Student: What is the target, and where does the binder sit?

Tutor: It is a site-specific integrase from Haloarculaceae, possibly just one domain. The site combines a helix end, the histidine-rich loop after it and a loop near the N-terminus.

Student: The target sequence is MTESKPATPTARLGIYKQLDAVPESLRLGSYADRYDGTDIWSTWADQATATHTSQRYTTHVDRTARTWKQHMADRGRHHALARPLDIETWAETILDRCQPLSAYQIYFTKLEAFYEWLRYHPDHVHCYNPVLMAAAQHDAVATIWAAKIARREC

The starting design, a 79-residue minibinder, is MSELVKRFLKKYGKKYLYLVKKNGEKMQLSPKEFVKKVKKDEKLKERVIEKMSILMYVEEGADIEETKEALRELFNPNN

Modelled complex:
């Protein structure tokens, strides 16, 4: 479920175009203790799958959950507190096995939606979407994002 | 500020939707319905004011304290 938005990630980012522009007290890494041991993804996923009737969508949400949570656990960070670089390295592993459009349609639509839900949720600290930051700054995520908006090249 | 707040209420309602309030059903609240809901719940009001002020600052460059003041007036149960 994606809102109609300007095509480029930079246009969607507001004043915080990159992680370094975010004051440290607002960076997601500052909140490790608050999120430790929680399953935030399942809360989002329950809501997301309640509004979608497709078994394929639910399967993709579950697959994304497993791969994303494992990736972040291996990096020692909670799945709700990613840095843009965490998302870039994840994208690289996915692109070893998927075409960019499939990487977007299966995985990145869900991760983007998860972080946008967090960004607007009054109980969460998120004031930026790290997926959008990664799409603006990192090659693998940018490749996936370009496939989302791809047209015939001019 | 008033037009900015109205636009953001529409966007916030669509994004958050507060879907769990409708038996797990995802439902968009109108701006009036959202304001009415927030007016009745002081704990929710505090969280919403804090969150919206930060988002409006990040997305639009709006002054955080001015935004909070406008939102407190908007969500004032006596209005």
């Amino acid at each position: 479920m994606t809102e109609s938005k300007p095509a480029t990630p930079t246009a969607r980012l507001g004043i915080y175009k990159q992680l370094d522009a975010v004051p440290e007290s607002l960076r997601l890494g500052s909140y490790a203790d608050r999120y430790d041991g929680t399953d935030i993804w399942s809360t989002w996923a329950d809501q997301a799958t309640a509004t979608h009737t497709s078994q394929r969508y639910t399967t993709h949400v579950d697959r994304t959950a497993r791969t994303w949570k494992q990736h972040m656990a291996d990096r020692g960070r909670h799945h709700a507190l990613a840095r843009p670089l965490d998302i870039e390295t994840w994208a690289e592993t996915i692109l070893d096995r998927c075409q960019p459009l499939s990487a977007y349609q299966i995985y990145f639509t869900k991760l983007e939606a998860f972080y946008e839900w967090l960004r607007y949720h009054p109980d969460h600290v998120h004031c930026y979407n790290p997926v959008l930051m990664a799409a603006a700054q990192h090659d693998a995520v940018a490749t996936i994002w370009a496939a989302k908006i791809a047209r015939r090249e001019c | 500020m008033s037009e900015l707040v109205k636009r953001f209420l529409k966007k916030y309602g669509k994004k958050y939707l507060y879907l769990v309030k409708k038996n797990g059903e995802k439902m968009q609240l109108s701006p009036k319905e959202f304001v009415k809901k927030v007016k009745k719940d002081e704990k929710l009001k505090e969280r919403v004011i804090e969150k919206m002020s930060i988002l409006m600052y990040v997305e639009e460059g709006a002054d955080i304290e001015e935004t909070k003041e406008a939102l407190r007036e908007l969500f004032n149960p006596n209005n």

How is binding judged?

Tutor: Every structure and binding verdict here is computed, not measured. Edits are always in the binder, and the residues they touch are the target's.

Student: Take R to F at position 47 and V to W at position 58, both in helix 3. R47 lies against P122 and salt-bridges D123; V58 pairs backbones with I15 and touches the target's Y16 and C127. Is this mutant predicted to bind less or more avidly than the start?

Tutor: Far less avidly, with no reliable placement on the target. Phenylalanine cannot form the salt bridge, and tryptophan may crowd valine's niche.

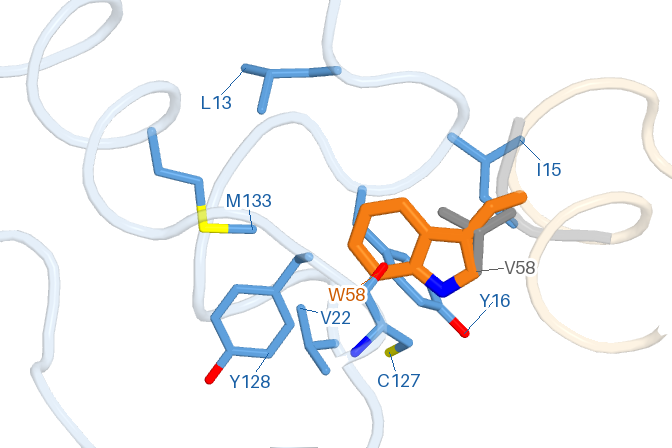
V to W at position 58, overlaid on the earlier pose near I15, Y16 and C127, with the old side chain gray, the new orange and target residues blue. Dashes in these pictures mark polar contacts in a single prediction; a bond that most other predictions lack is treated as absent in the text.

Student: Next come K to Y at position 15, in helix 1, and K to E at position 51, in helix 3. K15 salt-bridges E116 and touches Y120; K51 hydrogen-bonds to the backbone of R119, H121, H124 and H126. Should this bind worse than the running best?

Tutor: Yes, far worse in prediction, with no trustworthy pose. Lysine's positive tip suits backbone carbonyl oxygens, which glutamate would probably repel, though losing K15 may also matter.

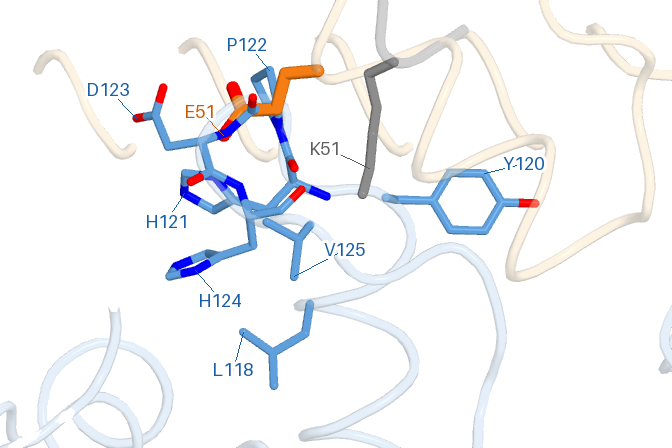
K to E at position 51, overlaid on the earlier pose near Y120, H121 and H124.

Student: Y12 in helix 1 rests on Y120 and hydrogen-bonds to its backbone. Does Y to H at position 12, with R to M at position 47, the D123 partner, leave binding intact?

Tutor: No, it severely impairs predicted binding. H12 makes no lasting contact, M47 only leans on D123, and binder K11 leaves Y120. Losing polar links on both helices is a likely cause.

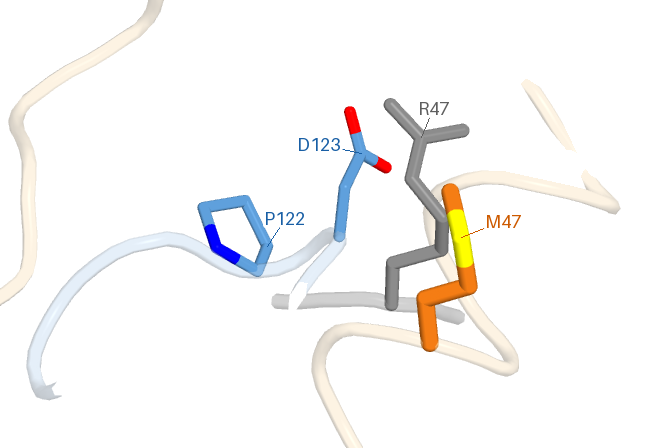
R to M at position 47, beside P122 and D123.

Student: In helix 3, Y57 touches I15, while E59 salt-bridges R119 and hydrogen-bonds to Y120. Does Y to H at position 57, with E to N at position 59, tighten or loosen the modelled complex?

Tutor: Neither; it is about unchanged, so the start remains the running best. H57 keeps I15 and adds a hydrogen bond to the target's Y16, while N59 hydrogen-bonds to R119. These may offset the lost salt bridge.

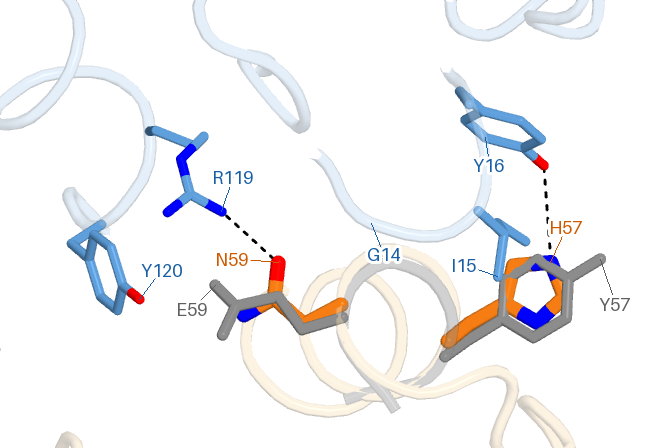
E to N at position 59 and Y to H at position 57, near I15, Y16 and R119.

Student: Consider Y to L at position 18, in helix 1, and I to L at position 54, in helix 3. Y18 has no regular partner, and I54 grazes C127. Is predicted binding less or more avid?

Tutor: More avid, so both edits enter the running best. L18 meets W117 and makes a backbone hydrogen bond with H121, and L54 nestles against the target's L26 and C127, although binder Y16 leaves H121 and P122. Better nonpolar packing may explain the gain, but neither edit is tested alone.

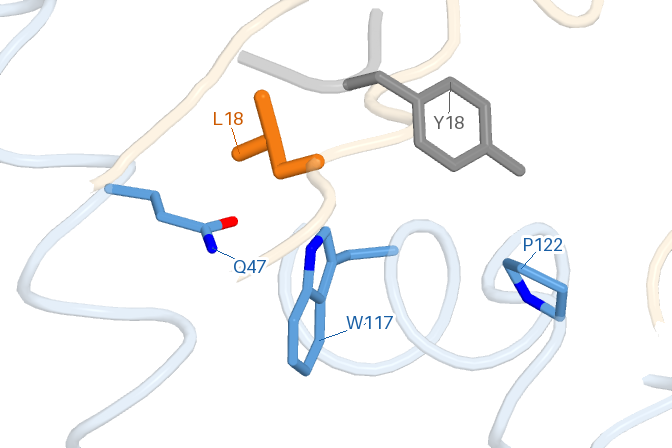
Y to L at position 18, near the target's Q47, W117 and P122.

Student: Now K to I at position 26, a loop residue brushing the target's A50 and T51, and K to S at position 51, which grips the backbone from L118 to H126. Should this bind worse?

Tutor: Yes, far worse by prediction, and no dependable pose emerges. Serine is probably too short to reach those backbone groups, and it is uncharged.

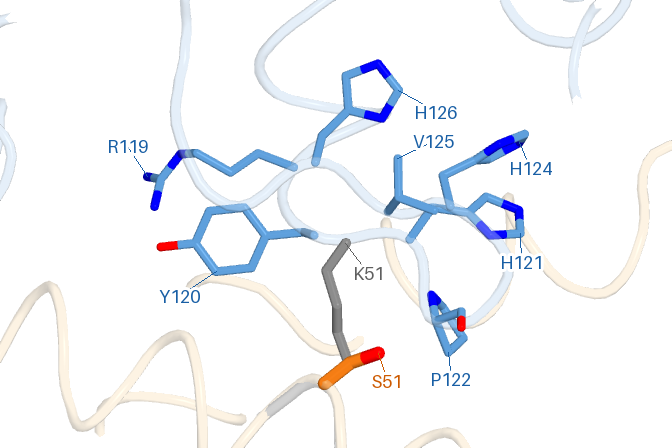
K to S at position 51, overlaid on the earlier pose near R119, H121, H124 and H126.

Student: What about N to R at position 23, in a loop, and P to T at position 31, in helix 2? Neither old residue holds the target. Does binding stay intact?

Tutor: Yes, and the prediction improves, making this the running best. Neither new residue holds the target either, but the binder repositions: its Y12 now hydrogen-bonds to R119, and its Y16 takes over the bond to Y120's backbone. The contacts don't reveal why these edits do that.

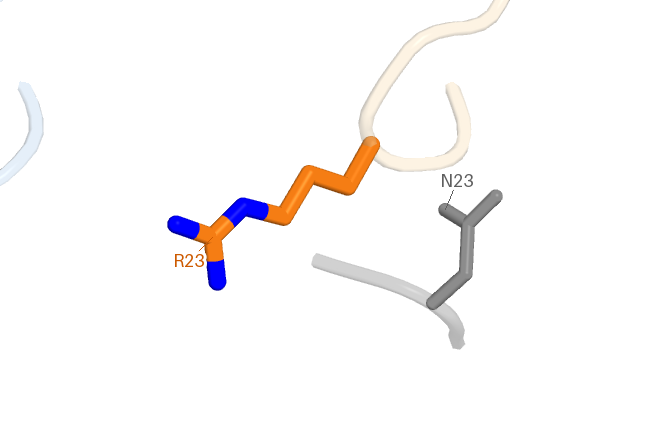
N to R at position 23, with the old binder overlaid on the new pose and no target residue close enough to draw.

Student: Then take Y to F at position 16, that new Y120 partner in helix 1, with V to M at position 58, beside I15 and C127. Does the modelled complex tighten or loosen?

Tutor: It loosens greatly. F16 loses touch, the binder shifts, and its Y12 leaves R119 and Y120. M58 keeps the I15 backbone bond but trades C127 for V22 and Y128. The missing hydroxyl or the longer methionine could be responsible.

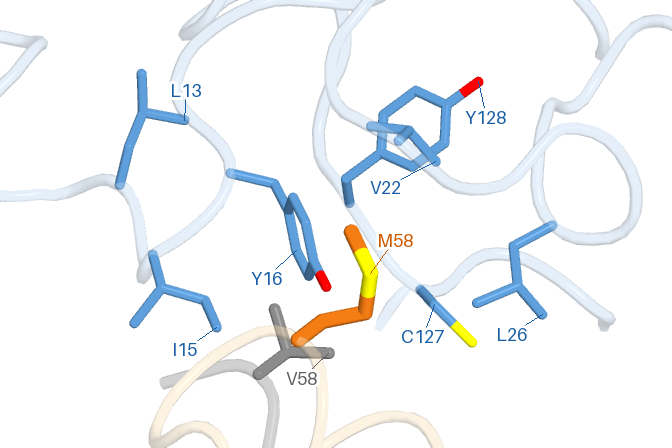
V to M at position 58, among the target's I15, Y16, V22 and Y128.

Student: Y57 still touches I15, and E59 pairs with R119. With Y to M at position 57 and E to K at position 59, is predicted binding less or more avid?

Tutor: Much less avid, without a credible pose. Lysine would put a positive charge beside R119, so repulsion is plausible, given that neutral asparagine is tolerated in the earlier pair. Losing the ring at 57 may contribute.

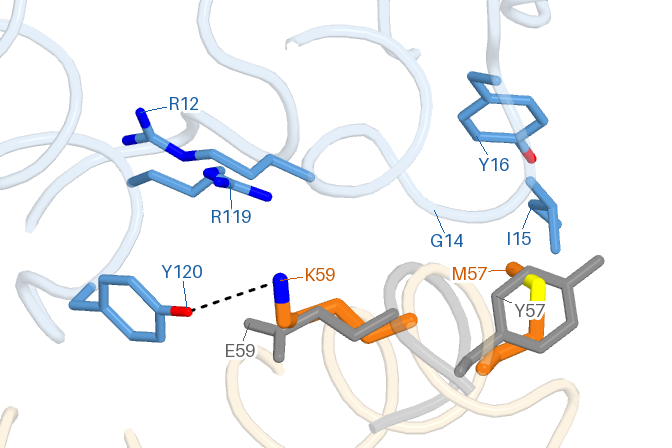
E to K at position 59 and Y to M at position 57, near I15, R119 and Y120.

Student: Should R to Y at position 47, the D123 partner, with V to S at position 58, which sits by I15 and C127, bind worse?

Tutor: Yes, the prediction is far worse. The binder moves, taking Y47 to the target's L26, V125 and C127, and S58 to Y120. These new contacts apparently cannot replace the salt bridge and the I15 backbone pairing.

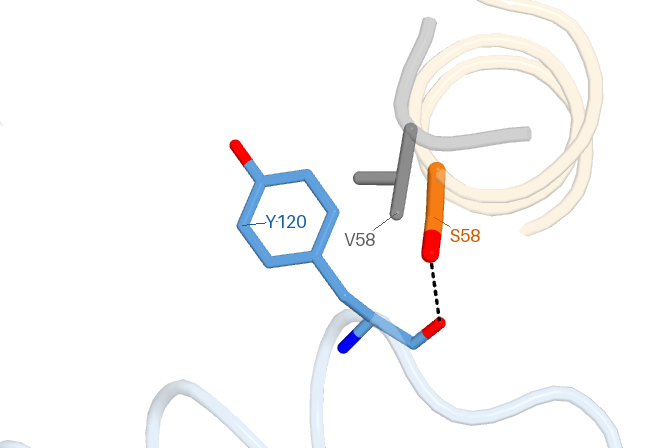
V to S at position 58, near Y120, with the old binder overlaid on the new pose.

Student: In helix 1, K15 lies on Y120, and L19 against W117, Y120 and H121. Does K to N at position 15, with L to W at position 19, leave binding intact?

Tutor: No, predicted binding suffers badly. In a displaced pose, N15 holds nothing and W19 keeps only Y120. Asparagine may be too short, and tryptophan too bulky to fit among those rings.

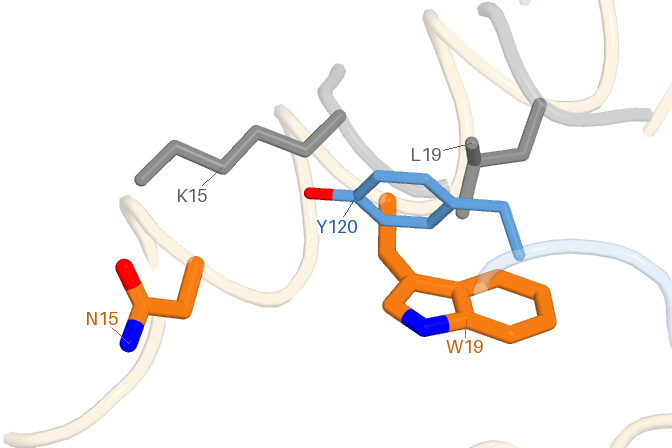
L to W at position 19 and K to N at position 15, near Y120, with the old binder overlaid on the new pose.

Student: R47 pairs with D123, and K51 bonds to the nearby backbone. Does R to E at position 47, with K to L at position 51, tighten or loosen the modelled complex?

Tutor: It loosens it drastically, leaving no convincing placement. Glutamate probably repels D123, and leucine's side chain cannot donate hydrogen bonds.

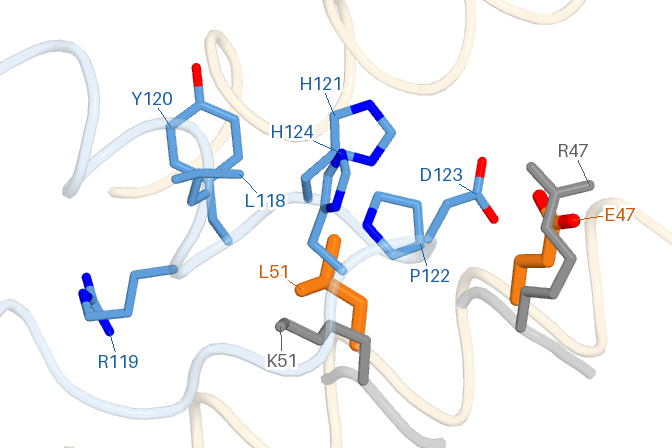
K to L at position 51 and R to E at position 47, overlaid on the earlier pose near H121, D123 and H124.

Student: Take R to F at position 47, opposite D123, now with L to F at position 54, which touches C127. Is predicted binding less or more avid?

Tutor: Far less avid, and the pose is again uncertain. The salt bridge cannot form, and a rigid ring at 54 may fit poorly where leucine does.

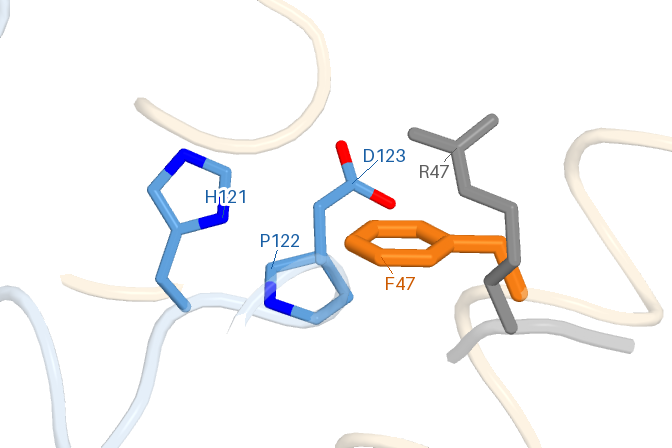
R to F at position 47, overlaid on the earlier pose near H121, P122 and D123.

Student: L19 sits against W117, Y120 and H121, and V58 by I15 and C127. Should L to R at position 19, with V to H at position 58, bind worse?

Tutor: Yes, far worse in the model. R19 retains only Y120, with a hydrogen bond. H58 keeps valine's partners and adds Y128 and a bond to C127's backbone, but the binder shifts and its L54 leaves C127. Larger polar residues seem to disturb the nonpolar fit.

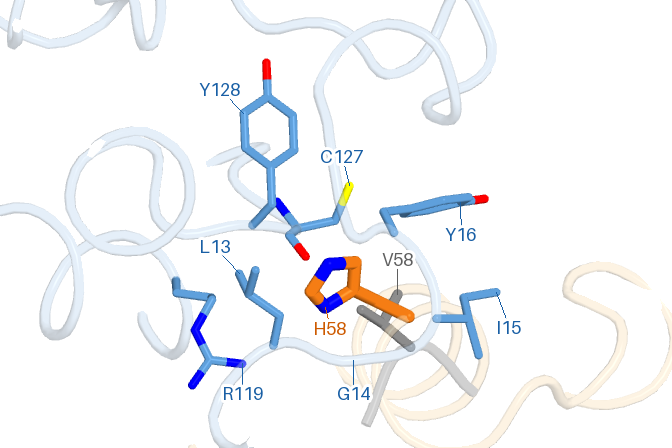
V to H at position 58, near the target's I15, Y16, C127 and Y128.

Student: Does Y to F at position 16, which bonds to Y120's backbone, with R to Q at position 47, the D123 partner, leave binding intact?

Tutor: No, predicted binding falls sharply. Neither new residue stays in contact, and the binder slides, bringing its K22, R23 and K26 onto the target. Losing both the hydroxyl and the charge probably lets it drift.

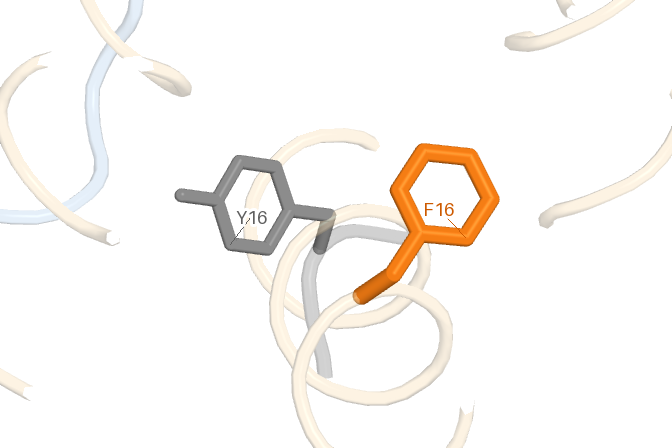
Y to F at position 16, with the old binder overlaid on the new pose and no target residue close enough to draw.

Student: Suppose Y to F at position 16, beside Y120, comes with L to F at position 55, in helix 3 against R119 and Y120. Does the modelled complex tighten or loosen?

Tutor: It loosens greatly. F55 keeps both partners, but F16 disengages and the binder shifts. The same pattern accompanies each F16 mutant, which suggests the hydroxyl matters, though that edit is never isolated.

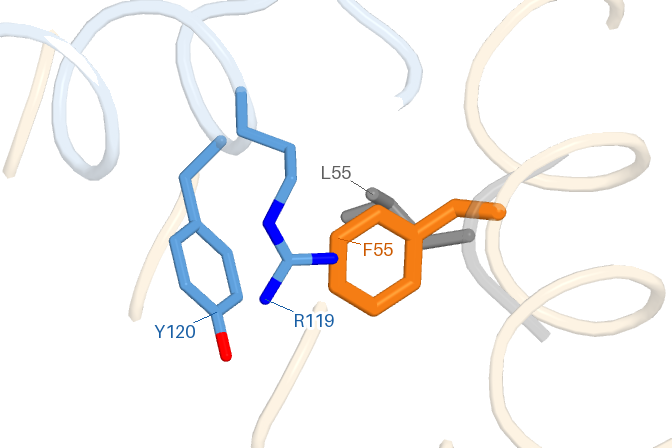
L to F at position 55, beside R119 and Y120.

Student: Now pair L to F at position 55, on R119 and Y120, with E to M at position 59, which salt-bridges R119. Is predicted binding less or more avid?

Tutor: Less avid, plainly though not drastically. F55 touches only Y120, M59 rests on G14, and binder Y12 loses its bond to R119. Letting go of that arginine is the likely cost.

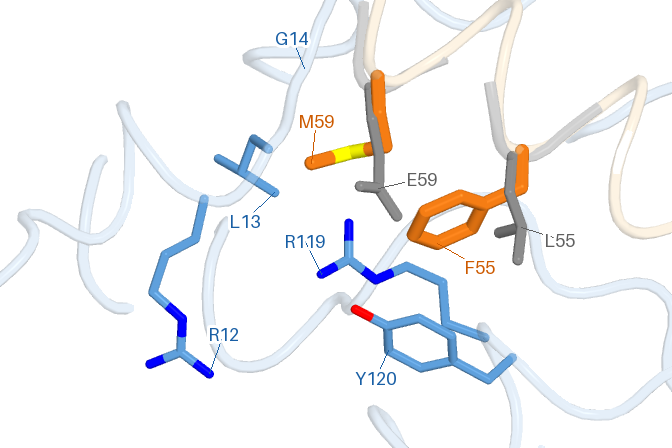
E to M at position 59 and L to F at position 55, near G14, R119 and Y120.

Student: With L to Q at position 55 and E to Q at position 59, replacing those same R119 partners, should the mutant bind worse?

Tutor: Yes, far worse by prediction. The binder shifts, Q55 keeps only Y120, and Q59 merely skims G14, R119 and Y120. Since asparagine at 59 is tolerated earlier, lost charge may not be the whole cause; leucine's nonpolar packing may count too.

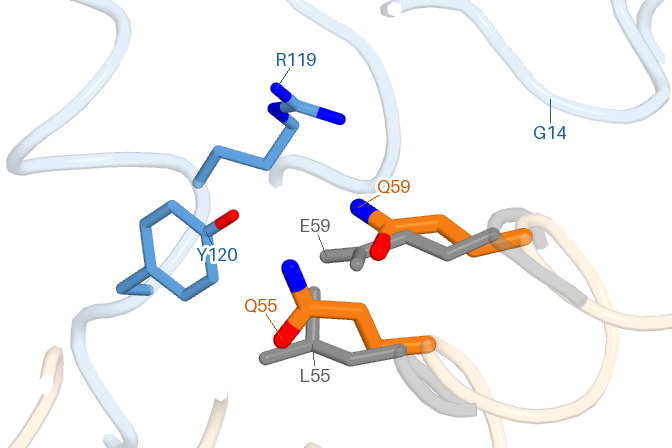
L to Q at position 55 and E to Q at position 59, near G14, R119 and Y120.

Student: Which design is best overall?

Tutor: The one carrying Y to L at position 18, N to R at position 23, P to T at position 31 and I to L at position 54. It has a confident modelled interface and is predicted to bind far better than the start, although of those residues only L54 still contacts the target steadily.

Its sequence is MSELVKRFLKKYGKKYLLLVKKRGEKMQLSTKEFVKKVKKDEKLKERVIEKMSLLMYVEEGADIEETKEALRELFNPNN

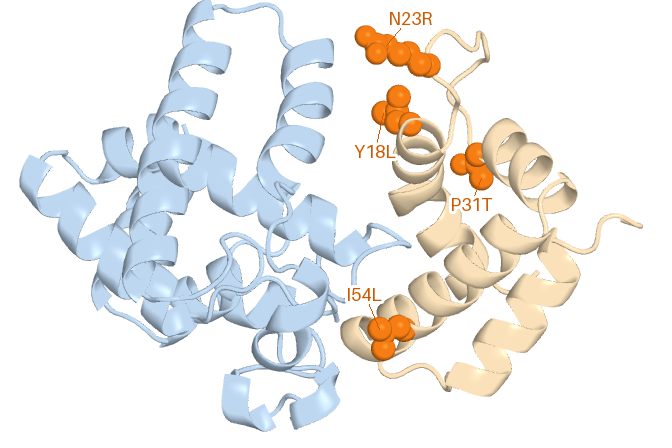
The final complex, with the target pale blue, the binder pale orange and side chains that differ from the start as orange spheres.

Student: So what does this target want from a binder?

Tutor: Edits come in pairs, so individual roles are inferred. On binder helix 3, the predictions favor lysine at 51 for the backbone from R119 to H126, arginine at 47 for D123, and glutamate or perhaps asparagine at 59 for R119. They favor leucines at 54 and 55, a ring at 57 against I15, and compact valine at 58, pairing backbones with I15.

On helix 1, they favor surrounding the target's Y120 with tyrosines at 12 and 16, whose hydroxyls can hydrogen-bond, lysine at 15 and leucine at 19. They disfavor replacing R47 or K51, a positive charge at 59, losing the hydroxyl at 16, and bulkier or polar residues at 19, 55 and 58.